The target is CEBPZ opposite strand, from Bos: MRNPWSPRLRMSRSMDPLAKKIFKGVLVAELMGIFGAYFLFNKMNTSQDFRHTMSKKFPFILEVYYKSIEQSGMYGIREQDQEKWLSNKN

The starting design is a 64-residue minibinder: SEAEEVEFFFATMLGSAAETIGDLEEALAETSSEEIRKIIRNLIEVFTEMYNLFAELQEILRAQ

Backbone model:
């Protein structure tokens, strides 16, 4: 007697050329998004120099970071950064 | 080392994005439906922008 669970479940994965490419792309985008966000947040938490570079290249990402830590109760980092970067300008 | 792990992460993500773009370009060449072709072109654009963003982030980190 053959196994009744049959390969029917695996047939849903045999729509190959386009569906497989799109599925892989979705996975890549999800992994890039998750690791990218985790990496950026940790790096901005630990490096003021990185935040300075981000303020020049990707200011909207740094703004999201500041808003996120301020919502969690960590105030003053934005102001400390601005003070430091202005004094170095002089 | 942490620096080697970060370098591996960026190389892997950049490579995977580039491979995905290539797969989508191949799919575009094989697809005749204009509606689906528009979707594929939009996906290629998204992955290209993601690739460029991660490549720029990698360069920022290498300069530190």
């Amino acid at each position: 007697m053959r196994n009744p669970w049959s390969p029917r479940l695996r047939m849903s994965r045999s729509m190959d050329p386009l569906a497989k490419k799109i599925f892989k792309g979705v996975l890549v985008a999800e992994l890039m998004g998750i690791f990218g966000a985790y990496f950026l947040f940790n790096k901005m938490n630990t490096s003021q120099d990185f935040r300075h570079t981000m303020s020049k290249k990707f200011p909207f990402i740094l703004e999201v970071y500041y808003k996120s830590i301020e919502q969690s109760g960590m105030y003053g980092i934005r102001e400390q950064d601005q003070e430091k970067w202005l004094s170095n300008k002089n | 080392s942490e620096a080697e792990e970060v370098e591996f992460f960026f190389a892997t993500m950049l490579g995977s994005a580039a491979e995905t773009i290539g797969d989508l370009e191949e799919a575009l060449a094989e697809t005749s439906s204009e509606e689906i072709r528009k979707i594929i072109r939009n996906l290629i654009e998204v992955f290209t922008e993601m690739y460029n963003l991660f490549a720029e982030l990698q360069e920022i980190l290498r300069a530190q």

The site is largely helical. Its nonpolar surface includes target Leu18, Val28, Ala29, Met32, Phe35, Phe39, Leu40, Phe50 and Phe58, with positive charges at Lys21, Lys24, Lys43 and Lys57. The binder lays two helices along this surface. All structures and binding outcomes here are computed predictions, not measurements. Each variant carries one edit to the template, the best binder so far.

## Variant 1: Ile60Leu

Would Ile60Leu bind better or worse than the template? Worse, by prediction. Near the end of the binder's second helix, Ile60 rests against target Phe50, Thr53 and Lys57. Leucine is equally large but branches differently, so shape may matter, though the variant cannot be placed reliably enough to tell.

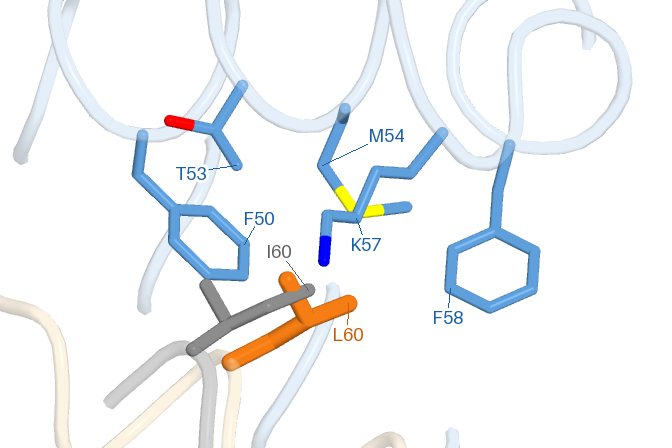
Ile60Leu near target Phe50, Thr53 and Lys57, with the old side chain gray, the new one orange and target residues blue. Dashes in these pictures mark polar contacts in a single prediction; only those that persist from model to model count as bonds in the text.

## Variant 2: Gln64Arg

Would you keep Gln64Arg or drop it? Drop it; predicted binding suffers greatly. Gln64, the binder's last residue, lies against target Phe50. Arginine's length or charge may suit that spot poorly, but its modelled position is too uncertain to confirm this.

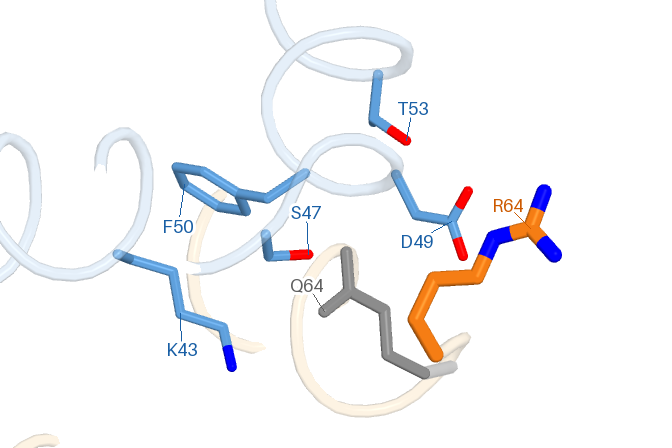
Gln64Arg with target Lys43, Asp49, Phe50 and Thr53.

## Variant 3: Asp23Thr

Is there any binding benefit from Asp23Thr? None; it is a large predicted liability. On the binder's first helix, Asp23 contacts target Lys21 and forms a salt bridge with target Lys24. No dependable arrangement emerges for the variant, but losing a negative charge beside these lysines is a plausible cause.

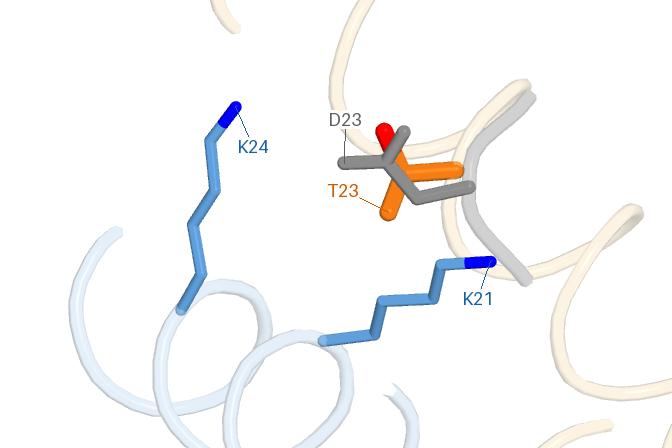
Asp23Thr beside target Lys21 and Lys24.

## Variant 4: Phe54Val

How does Phe54Val alter the interaction with the target? The predicted interaction is greatly diminished. From the second helix, binder Phe54 covers target Met32 and Gly36. Glycine leaves room for a broad ring, and valine is probably too small to fill it, although the new contacts remain unresolved.

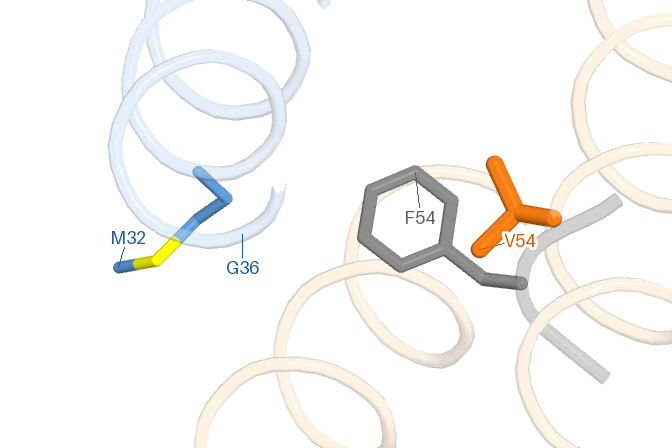
Phe54Val with target Met32 and Gly36.

## Variant 5: Ala27Gly

How does Ala27Gly compare with the template? It probably matches it. Alanine and glycine at this first-helix position both only graze target Leu18 and Lys21, so the missing methyl group appears to contribute little. The template keeps alanine.

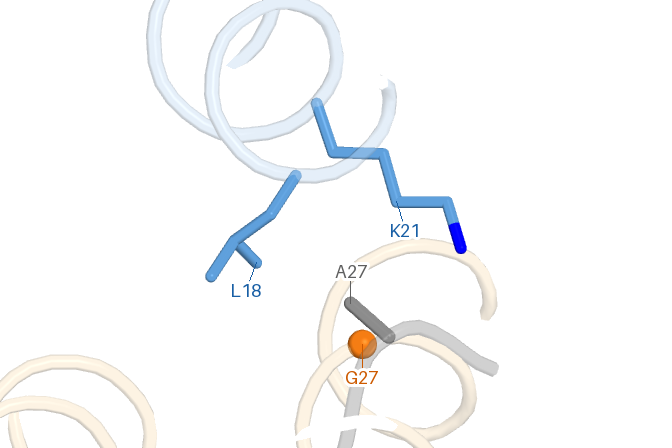
Ala27Gly near target Leu18 and Lys21.

## Variant 6: Leu61Val

Does Leu61Val strengthen binding? Yes, predicted binding is stronger, and this variant becomes the template. Late in the second helix, binder Leu61 reaches target Phe39, Lys43 and Phe50, whereas valine retains only Phe39. The lost contacts do not explain the gain; perhaps a shorter side chain lets the helix settle more comfortably.

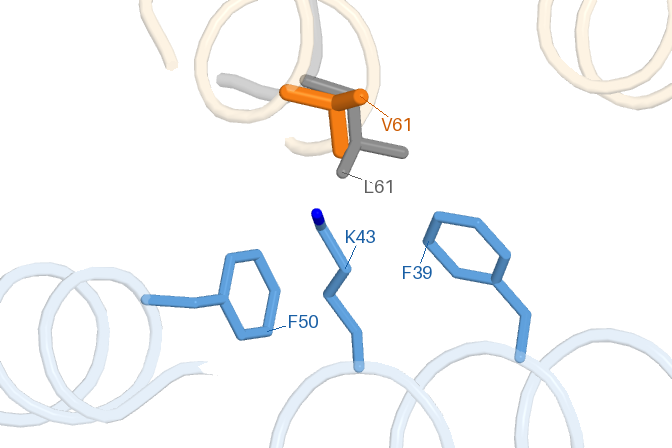
Leu61Val with target Phe39, Lys43 and Phe50.

## Variant 7: Ile40Ser

Would Ile40Ser bind better or worse than the template? It is expected to bind worse. Ile40, on the binder's second helix, makes a hydrophobic contact with target Leu18. Small, polar serine gives that up and merely brushes target Ile22, probably leaving this nonpolar patch less covered.

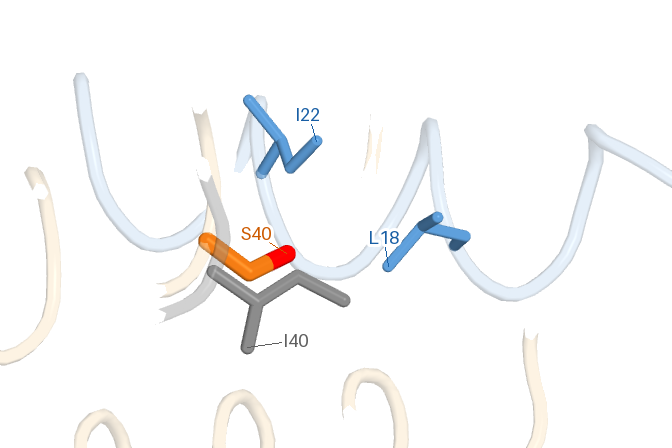
Ile40Ser near target Leu18 and Ile22.

## Variant 8: Gln64Ile

Would you keep Gln64Ile or drop it? Either way; predicted binding hardly shifts. Isoleucine preserves the binder tail's contact with target Phe50 and also meets target Asp49, suggesting that an amide is not essential here. Glutamine stays in the template.

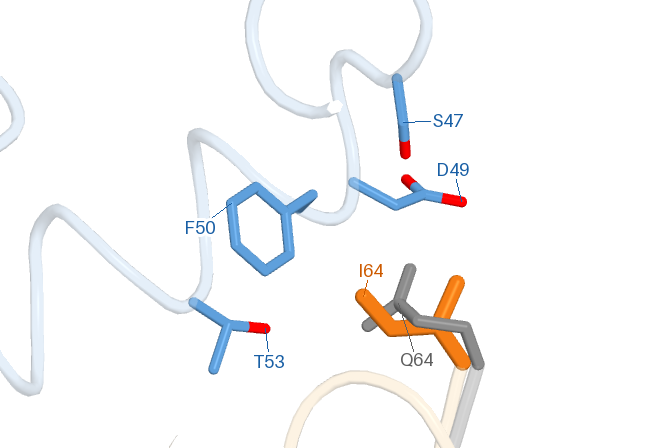
Gln64Ile beside target Asp49, Phe50 and Thr53.

## Variant 9: Phe54Met

Is there any binding benefit from Phe54Met? None; the predicted penalty is large. The template's ring lies over target Met32 and Gly36, while the methionine variant has no trustworthy placement. Since valine also fares badly, hydrophobicity alone seems insufficient, and the ring's flat bulk probably matters.

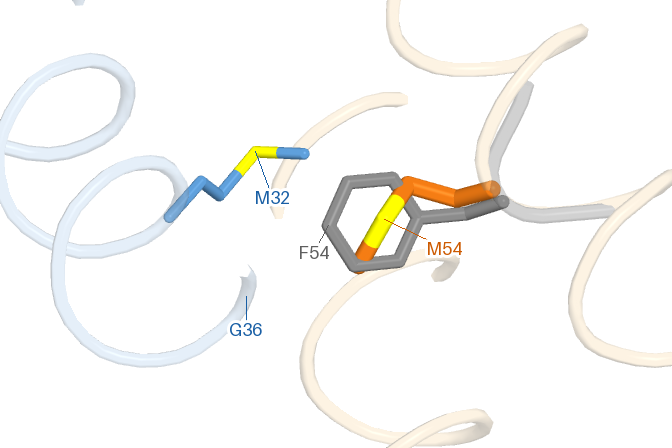
Phe54Met with target Met32 and Gly36.

## Variant 10: Leu53Phe

How does Leu53Phe alter the interaction? The predicted interaction is greatly enhanced, and the edit joins Leu61Val in the template. Leucine at this second-helix position contacts target Phe58; phenylalanine also reaches target Leu40 and Ile61. The larger ring probably fills this hydrophobic recess more completely.

Elsewhere, binder Glu19 and Glu26 lose their salt bridges to target Lys24 and Lys21, respectively, and binder Ile60 loses a contact with target Phe58. The added burial appears to outweigh these losses.

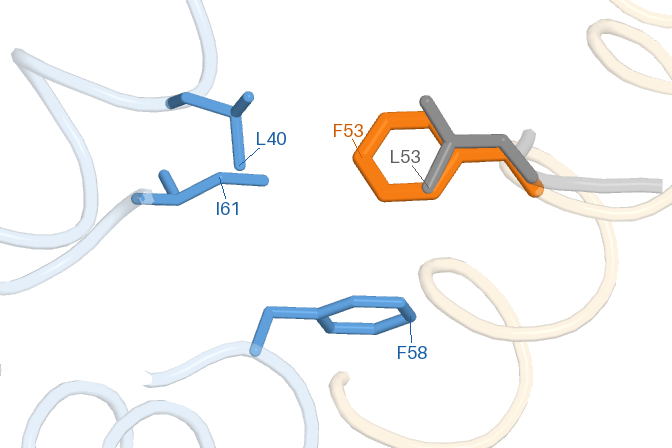
Leu53Phe among target Leu40, Phe58 and Ile61.

## Variant 11: Ile60Ala

How does Ile60Ala compare with the template? It probably underperforms it. Isoleucine spans target Phe50, Thr53 and Lys57, but alanine scarcely reaches Thr53. Binder Met50, Leu57 and Val61 also lose contact with target Ala29, Leu40 and Phe39, respectively. New contacts, from binder Leu57 to target Phe50 and a salt bridge from binder Glu2 to target Lys43, apparently cannot compensate.

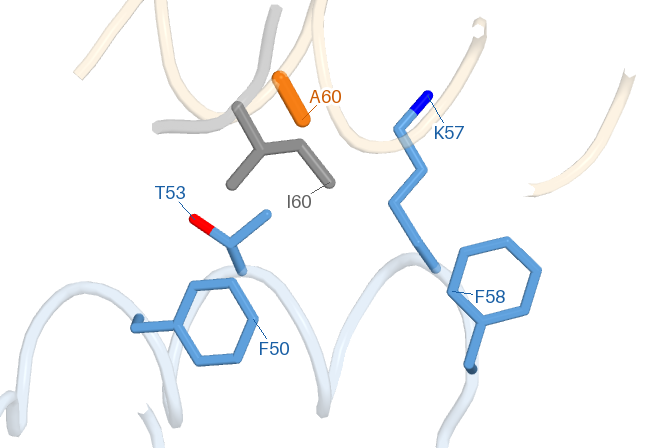
Ile60Ala near target Phe50, Thr53 and Lys57.

## Variant 12: Met50Arg

Does Met50Arg strengthen binding? No, predicted binding gets weaker. Met50, midway along the binder's second helix, sits against target Ala29 and Met32. Arginine keeps both contacts and adds a hydrogen bond to the backbone of target Ala29. Placing a charge in these nonpolar surroundings probably costs more than that bond returns.

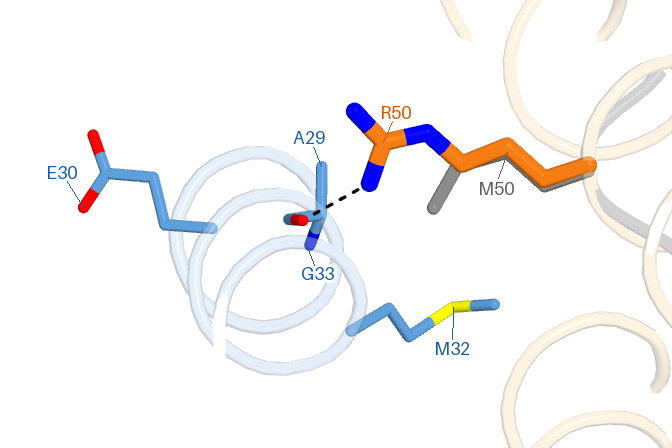
Met50Arg with target Ala29, Glu30, Met32 and Gly33.

## Variant 13: Val61Leu

Would Val61Leu bind better or worse than the template? Far worse, by prediction. In this template, Val61 touches target Phe39 and Phe50, and restoring leucine adds target Lys43. The salt bridges of binder Glu19 and Glu26 return, but binder Ile36 loses target Leu18 and binder Phe47 loses target Met32. The extra bulk may shift the whole binder, consistent with the earlier preference for valine.

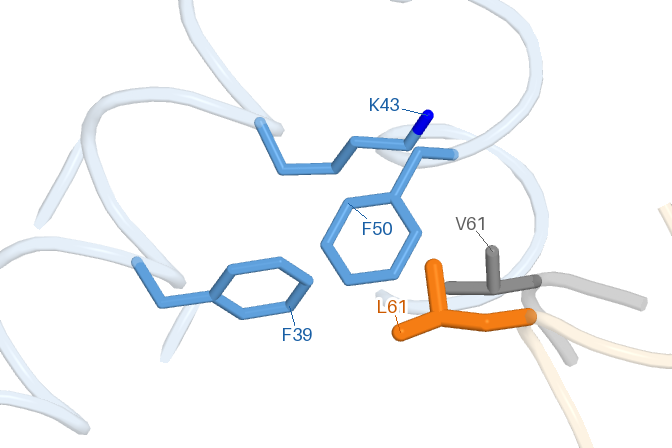
Val61Leu beside target Phe39, Lys43 and Phe50.

## Variant 14: Glu19Trp

Would you keep Glu19Trp or drop it? Either would do; modelled binding is about the same. Glu19, on the binder's first helix, now has only a glancing contact with target Lys24. Tryptophan leans against that lysine, but the contact seems to add little, and the template keeps glutamate.

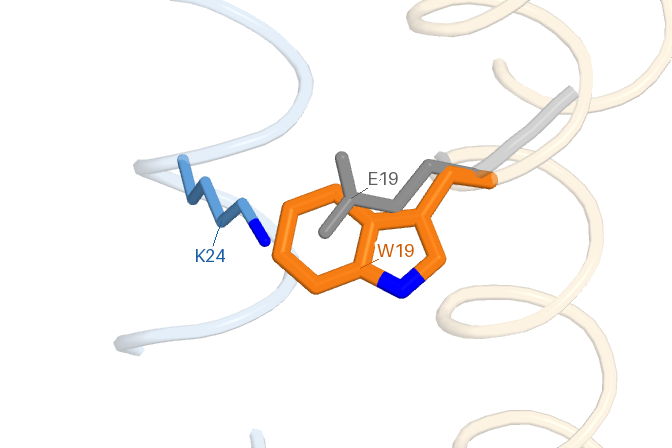
Glu19Trp next to target Lys24.

## Variant 15: Gln64Ser

Is there any binding benefit from Gln64Ser? None; it is a severe predicted liability. Here binder Gln64 contacts target Asp49 and Phe50 and hydrogen bonds to target Thr53, while serine holds no lasting contact. Binder Val6, Ile36 and Phe47 also lose hydrophobic contacts, despite gains at binder Ser16, Glu19 and Asp23. Because isoleucine is tolerated in an earlier template, lost bulk is a likelier cause than the lost hydrogen bond.

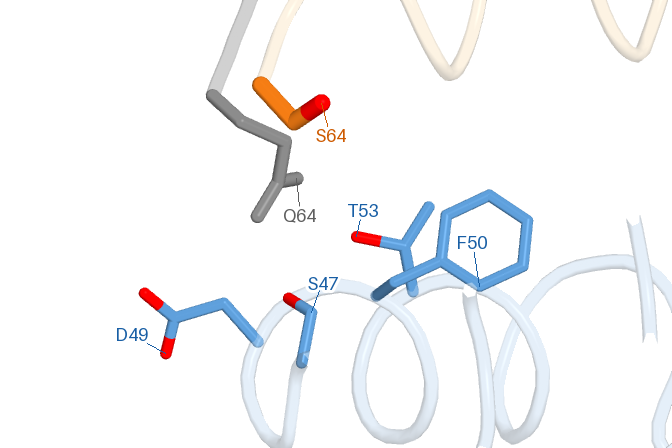
Gln64Ser with target Asp49, Phe50 and Thr53.

## Variant 16: Leu43Ile

How does Leu43Ile alter the interaction? It leaves the predicted interaction essentially unaltered. Leu43, on the binder's second helix, rests against target Ile22, which isoleucine only skims. A regained salt bridge between binder Glu26 and target Lys21 may offset the looser fit. The edit is not carried forward.

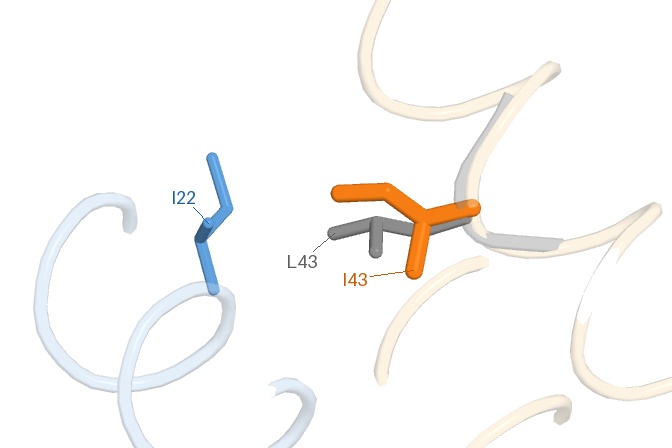
Leu43Ile beside target Ile22.

## Variant 17: Ile60Glu

How does Ile60Glu compare with the template? It probably underperforms by a wide margin. Glutamate keeps contact with target Thr53 and Lys57 and forms a salt bridge with the latter, but gives up target Phe50. Although binder Leu57 picks up that ring, binder Phe10, Met50 and Phe54 lose target Phe39, Ala29 and Gly36, respectively. Together with leucine and alanine, this suggests that the position needs isoleucine's shape as well as its nonpolar bulk.

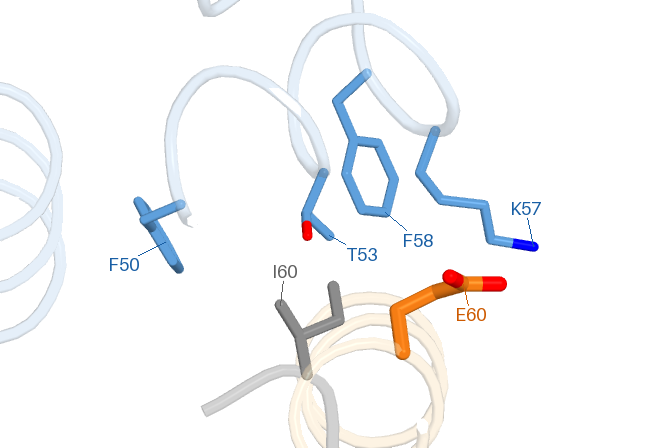
Ile60Glu near target Phe50, Thr53 and Lys57.

## Variant 18: Leu43Gln

Does Leu43Gln strengthen binding? Yes, it strengthens predicted binding and enters the template. Glutamine preserves leucine's contact with target Ile22 and adds a hydrogen bond to that residue's backbone. Neither leucine nor isoleucine can make this bond with its side chain, so it is a likely source of the gain.

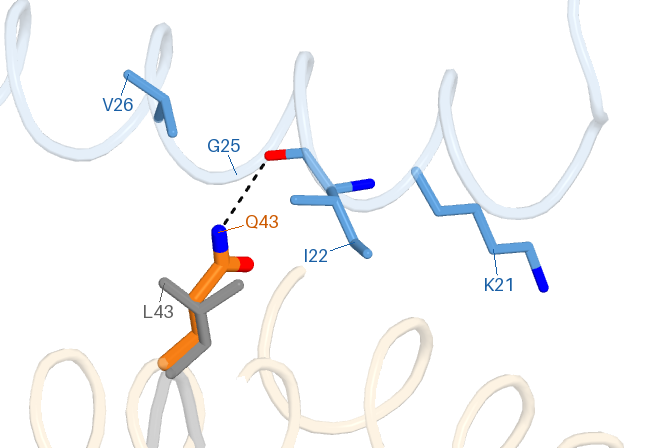
Leu43Gln with target Lys21, Ile22, Gly25 and Val26.

## What the target wants

The best design, Leu43Gln/Leu53Phe/Leu61Val, has a confidently modelled interface and is predicted to bind far better than the start: SEAEEVEFFFATMLGSAAETIGDLEEALAETSSEEIRKIIRNQIEVFTEMYNFFAELQEIVRAQ

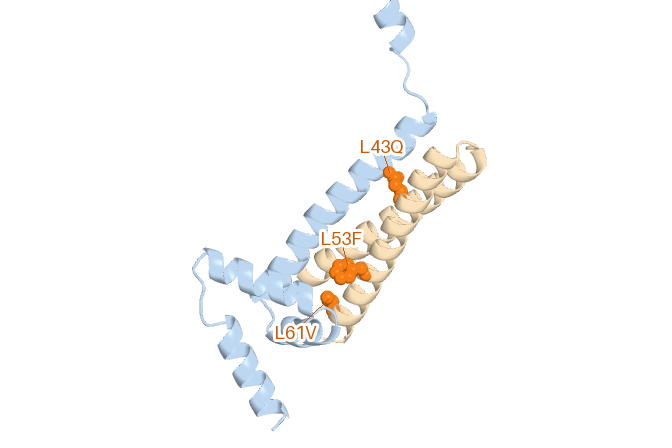
The whole final complex, with the target pale blue, the binder pale orange and the Leu43Gln/Leu53Phe/Leu61Val side chains as orange spheres.

The predictions favor a closely fitted hydrophobic face on the binder's second helix. Phenylalanine suits position 53, against target Leu40, Phe58 and Ile61, and position 54, over target Met32 and Gly36. Isoleucine is preferred at 40 and 60, methionine at 50, and compact valine at 61. Binder Val6, Phe9, Phe10, Met13 and Phe47 extend the nonpolar interface, though no variant tests them.

Polar groups are favored at particular spots: binder Asp23 beside target Lys24, and binder Gln43 at the backbone of target Ile22. Binder position 64 accepts glutamine or isoleucine but disfavors serine and arginine, while the edits tried at 19 and 27 make little difference.

The predictions argue against replacing the ring at binder position 54, shrinking 40 or 60, enlarging 61 to leucine, or putting charge at 50 or 60, even when that charge brings a new hydrogen bond or salt bridge.